# Designing a nanobody against a Microviridae nonstructural protein

Target, a nonstructural protein from an unclassified Microviridae virus: MMMQIFAVRDSAVEGFMQPFFSFSRAAAVRSLTEAVNDPKHEFFKHASYYALYHLGAFDDANGTIIPLQSGLPEPIISCSDLLNKA

Starting nanobody: QVQLQESGGGLVQAGGSLRLSCAASGRSVSNYNMGWFRQAPGKEREFVAAIMGGVGSTNYADSVKGRFTISRDNAKNTVYLQMNSLKPEDTAVYYCAAIDIFSRTSTYDYWGQGTQVTVSS

The site combines a hydrophobic patch around target Phe20, Leu32 and Phe43, a helix bearing Ser31 and Glu34, and a charged rim. All three CDR loops of the nanobody reach it. Numbering is sequential along each chain, rather than by an antibody scheme.

All structures and binding outcomes here are computed, not measured. Each round edits the baseline, the best nanobody so far.

## The loops around target Phe20 and Ser31

Q: What do p.Ile101Ser and p.Ser103Gly do to CDR3?

A: They give a far poorer predicted binder, with no reliable placement on the target. Binder Ile101 originally rests against target Phe20, while binder Ser103 only grazes target Gln18. Lost hydrophobic contact or a looser loop could be responsible.

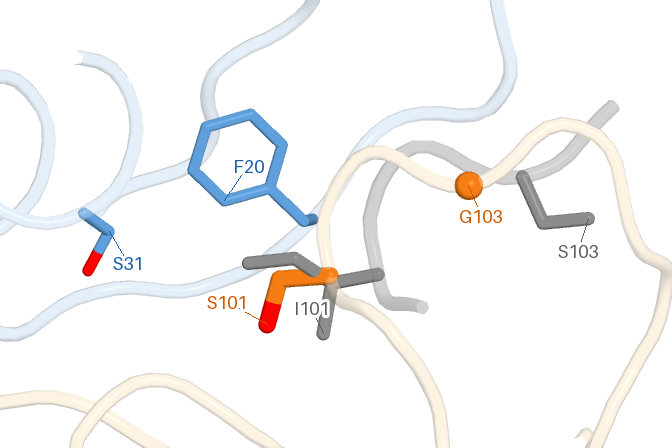
Edits p.Ile101Ser and p.Ser103Gly near target Phe20 and Ser31, with old side chains gray, new ones orange and target residues blue. Throughout, dashed lines are the polar contacts of just the one model drawn; the discussion ignores those that don't recur across predictions.

Q: How does p.Asn31Thr in CDR1 fare with p.Gly54Val in CDR2?

A: The pair scores below the baseline. Binder Thr31 still touches target Ser31 but loses asparagine's hydrogen bonds to it and to Glu34. Binder Val54 gains contact with target Phe23. Neither edit can be blamed individually.

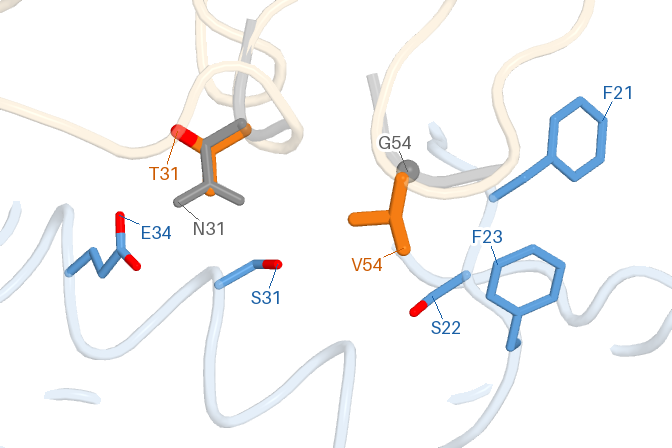
Edits p.Asn31Thr and p.Gly54Val with target Phe23, Ser31 and Glu34.

Q: What about p.Gly54Leu with p.Thr105Pro in CDR3?

A: Together they are predicted to be deleterious. Binder Leu54 reaches target Phe20, Ser22 and Ser31, and the proline, like threonine, just brushes target Gln18. However, binder Arg104 loses its bonds to target Glu42 and Tyr50, and binder Arg27 its salt bridge to target Glu34.

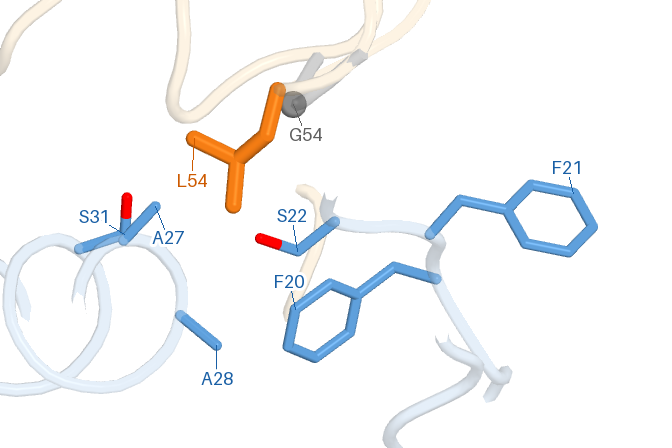
Edit p.Gly54Leu with target Phe20, Ser22 and Ser31.

Q: What follows from p.Asn31Phe?

A: The design scores far below the baseline and cannot be placed with confidence. The ring cannot make asparagine's hydrogen bonds to target Ser31 and Glu34, and is probably too bulky so near the helix.

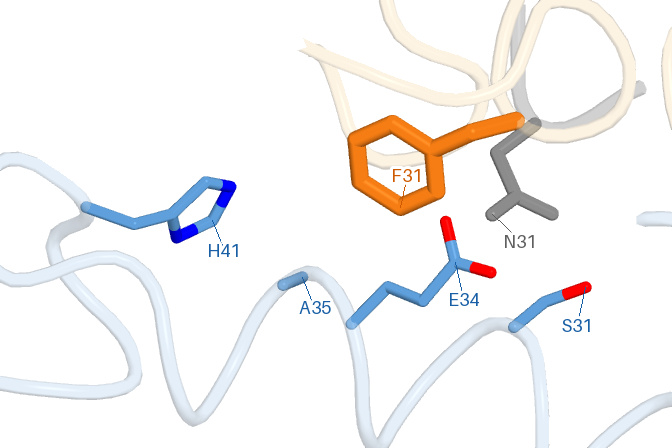
Edit p.Asn31Phe with target Ser31 and Glu34.

Q: How does CDR2 take p.Gly53Leu?

A: The edit is predicted to be strongly deleterious, leaving no dependable model of the complex. Binder Gly53 only skims target Phe21, so leucine may lack room, or the loop may need glycine's backbone freedom.

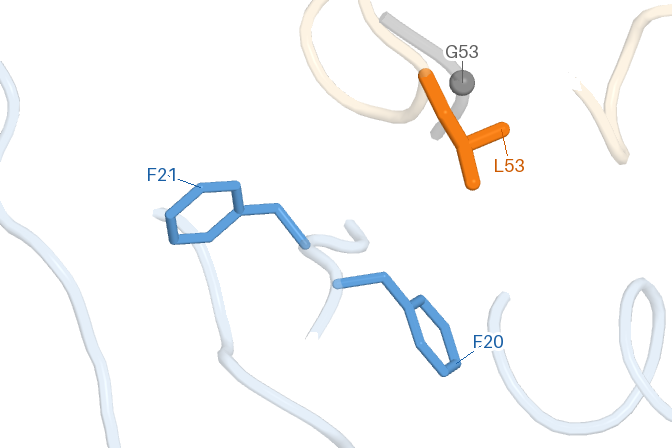
Edit p.Gly53Leu with target Phe20 and Phe21.

Q: And p.Gly54Leu alone?

A: This is a better predicted binder and becomes the baseline. Glycine scarcely meets target Phe21 and Phe23, whereas leucine nestles against Phe20, Ser22 and Ser31, apparently filling a gap. Binder Arg27 again loses its salt bridge, but Arg104 keeps its bonds. The earlier setback therefore points to p.Thr105Pro, which may distort CDR3.

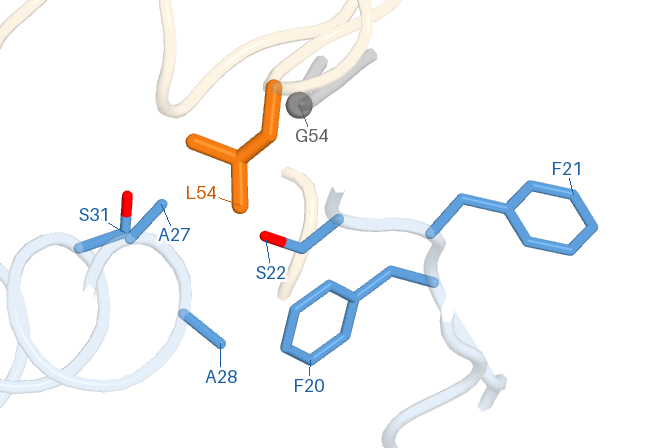
Edit p.Gly54Leu with target Phe20, Ser22 and Ser31.

## The hydrophobic patch and its border

Q: What does p.Phe102Trp do in CDR3?

A: It scores below the baseline. Tryptophan keeps phenylalanine's contacts with target Phe20, Ser31, Leu32, Ala35 and Phe43 but misses Val8. Binder Ile101 also leaves target Phe20, and binder Arg104 leaves target Met17 and Gln18, suggesting that the larger ring displaces the loop.

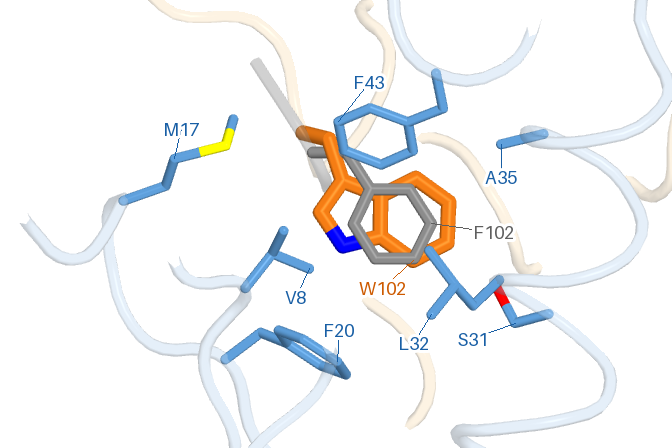
Edit p.Phe102Trp with target Val8, Phe20, Leu32 and Phe43.

Q: What is the effect of p.Leu54His?

A: It is predicted to be neutral, so leucine stays. Histidine gives up target Phe20 but touches Ala27 and hydrogen-bonds to Ser22 and Ser31. These polar contacts seem to compensate for the hydrophobic one lost.

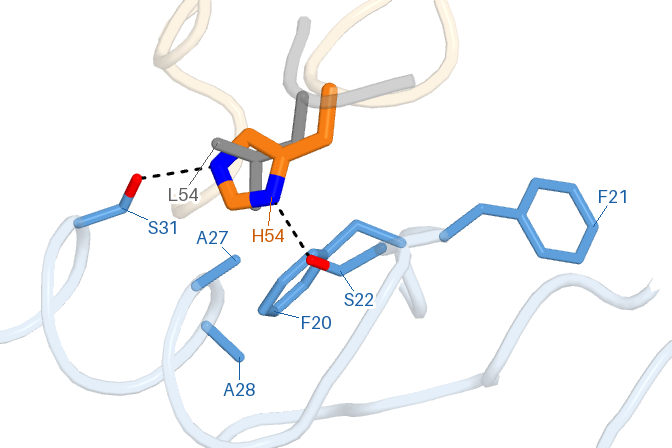
Edit p.Leu54His with target Phe20, Ser22, Ala27 and Ser31.

Q: How do p.Asn31Asp and p.Leu54Arg perform together?

A: They score about level with the baseline and are not kept. Both new side chains hydrogen-bond to target Ser31, but each approaches a like charge: aspartate near target Glu34, arginine near target Arg30. Arginine also trades leucine's packing for target Ala27, and binder Ser28 loses a hydrogen bond to target Glu34. Gains and costs may cancel.

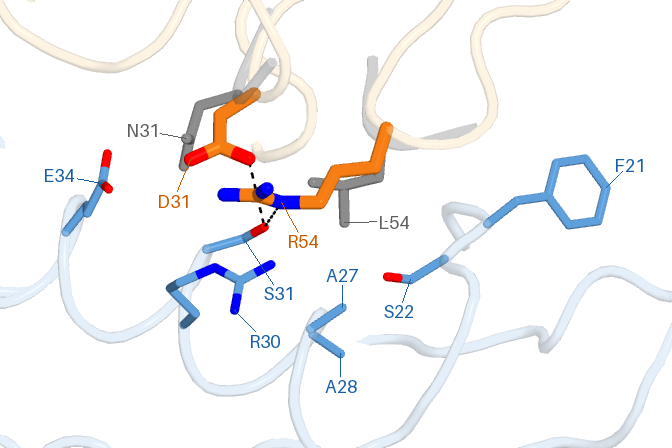
Edits p.Leu54Arg and p.Asn31Asp with target Arg30, Ser31 and Glu34.

Q: What happens with p.Val55Ser in CDR2 and p.Phe102Leu?

A: The result is a much poorer predicted binder whose position is uncertain. In the baseline, the valine covers target Met3, Phe21, Ser22 and Phe23, and the phenylalanine fills the hydrophobic patch. Both edits shrink nonpolar surface, and either could account for the drop.

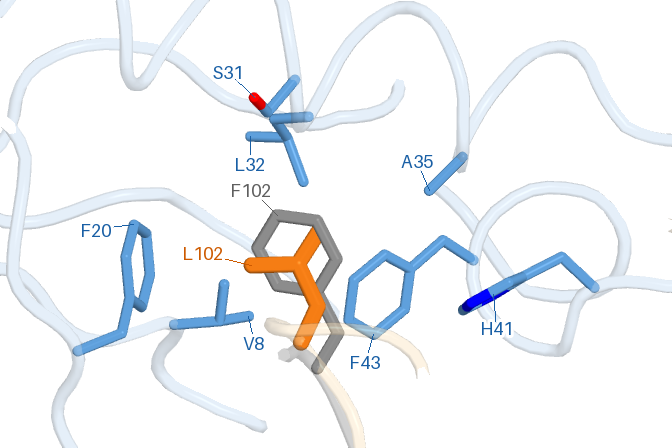
Edit p.Phe102Leu with target Val8, Phe20, Leu32 and Phe43.

## Along the target helix

Q: What do p.Ser28Thr and p.Ser30Asp bring to CDR1?

A: The pair is predicted to be beneficial, and both edits enter the baseline. Binder Thr28 preserves serine's backbone and side-chain hydrogen bonds to target Glu34. Binder Asp30 forms a salt bridge with target Arg30, where serine has no lasting contact. That bridge is a plausible cause, though neither edit is tested alone.

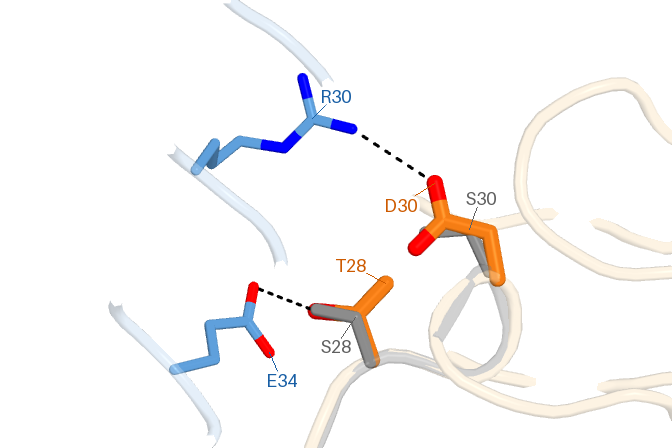
Edits p.Ser28Thr and p.Ser30Asp with target Arg30 and Glu34.

Q: How does p.Asn31Phe combine with p.Phe102Trp?

A: The combination scores far below the baseline, and no trustworthy arrangement emerges. It enlarges both the residue hydrogen-bonded to target Ser31 and the one in the hydrophobic patch. Each edit is also predicted to be deleterious alone, consistent with crowding.

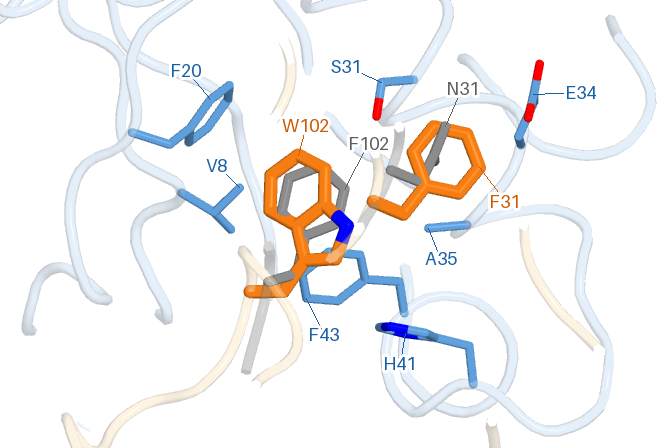
Edits p.Phe102Trp and p.Asn31Phe with target Phe20, Ser31, Glu34 and Phe43.

Q: What comes of p.Leu54Tyr?

A: Tyrosine makes a far poorer predicted binder. It lies against target Phe23 and Ala27 instead of Phe20, Ser22 and Ser31, and binder Asn31 loses its hydrogen bond to target Ser31. Leucine, histidine and arginine all reach that serine, so the long, rigid ring may be the wrong shape.

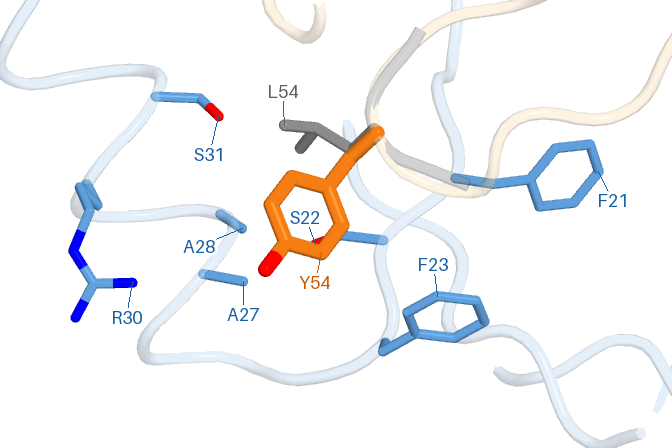
Edit p.Leu54Tyr with target Ser22, Phe23, Ala27 and Ser31.

Q: What does reversing a charge with p.Asp30Arg do?

A: It is predicted to be deleterious. The salt bridge to target Arg30 gives way to a close, probably repulsive, meeting of positive charges. The new arginine does pair with target Glu34, but binder Arg27 loses its packing there and binder Thr28 its backbone hydrogen bond.

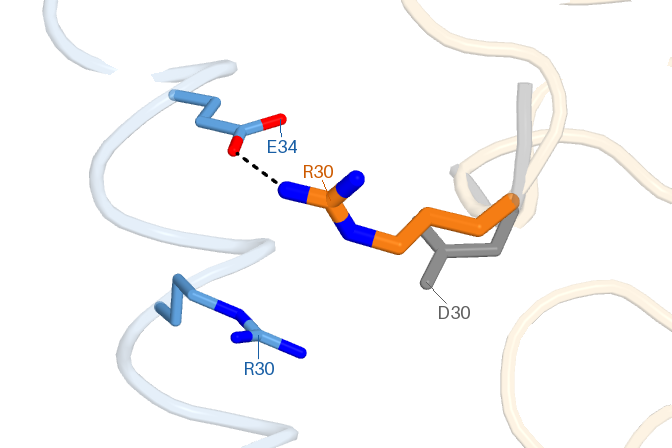
Edit p.Asp30Arg with target Arg30 and Glu34.

## The flanks of the site

Q: What does p.Ser103Gly do by itself?

A: It is predicted to be neutral, and serine stays. Glycine turns a glancing contact with target Gln18 into a backbone hydrogen bond. Binder Ser106 also bonds to that glutamine, while binder Arg104 stops doing so. This implicates p.Ile101Ser in the first round, although the baseline has changed since.

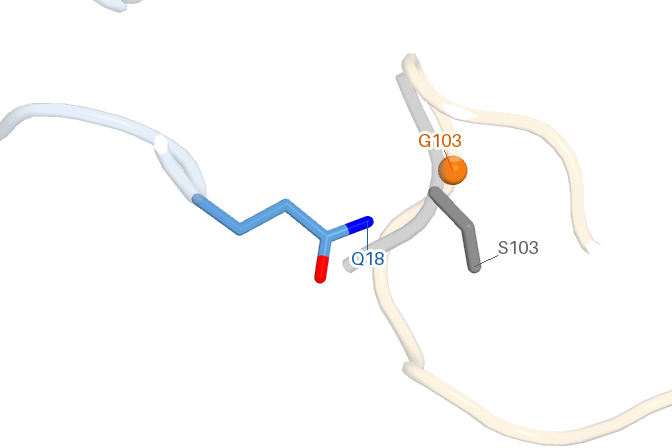
Edit p.Ser103Gly with target Gln18.

Q: How does p.Asn31Gly turn out?

A: It scores above the baseline and is carried forward. Asparagine's hydrogen bond and packing with target Ser31 dwindle to a faint touch, so contacts do not explain the gain. Glycine may ease crowding or let CDR1 bend more comfortably.

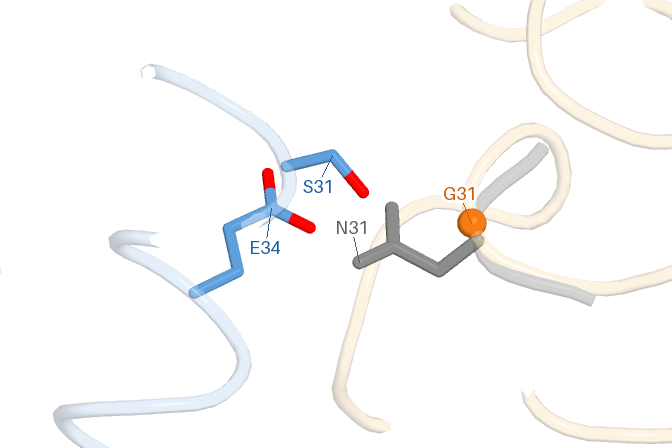
Edit p.Asn31Gly with target Ser31 and Glu34.

Q: What about p.Arg27Lys in CDR1?

A: The edit is predicted to be strongly deleterious, despite preserving charge. Lysine still touches target Glu34 but leaves Ala35 for a salt bridge with Asp38, and binder Arg104 loses its backbone hydrogen bond to target Gln18. Arginine's flat tip may suit the helix better, though these shifts hardly explain so large a drop.

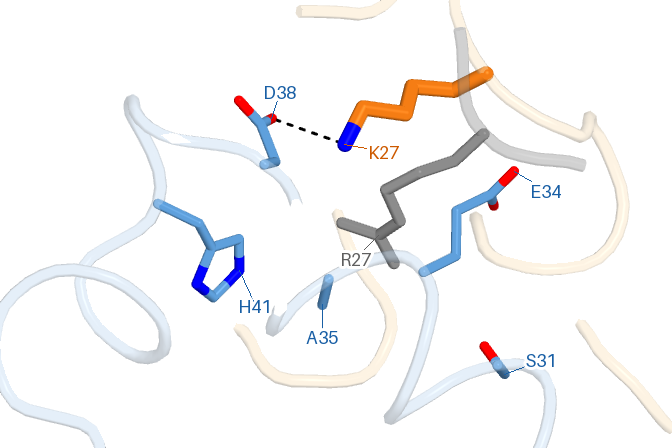
Edit p.Arg27Lys with target Glu34, Ala35 and Asp38.

## What the target wants

The best design carries p.Ser28Thr, p.Ser30Asp, p.Asn31Gly and p.Gly54Leu. It is a far better predicted binder than the start, with a confidently modelled interface.

Final nanobody: QVQLQESGGGLVQAGGSLRLSCAASGRTVDGYNMGWFRQAPGKEREFVAAIMGLVGSTNYADSVKGRFTISRDNAKNTVYLQMNSLKPEDTAVYYCAAIDIFSRTSTYDYWGQGTQVTVSS

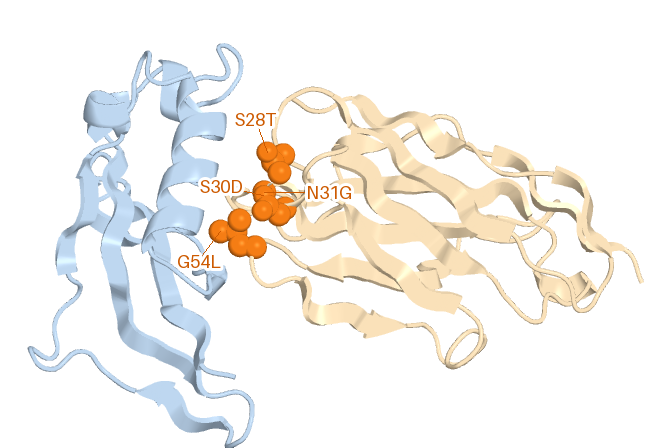
The final complex, with the target pale blue, the binder pale orange and side chains that differ from the start as orange spheres.

The predictions favor a closely fitted hydrophobic core: binder Phe102 in the target's Val8, Phe20, Leu32 and Phe43 patch, with binder Ile101, Leu54 and Val55 covering the adjoining strand. Histidine is a comparable alternative at binder position 54.

Around that core, they favor binder Arg27 against the helix, a hydroxyl at 28 for target Glu34, an acid at 30 facing target Arg30, and glycine at 31 and 53. Binder Arg104 pairs with target Asp10 and Glu42, while binder Asp100 and Gln1 hydrogen-bond to target His41 and Asp38, though these three binder positions go untested.

In the binder, the predictions argue against bulk at 31 or 53, tyrosine at 54, tryptophan at 102, arginine at 30 and lysine at 27, and probably against serine at 101 and proline at 105.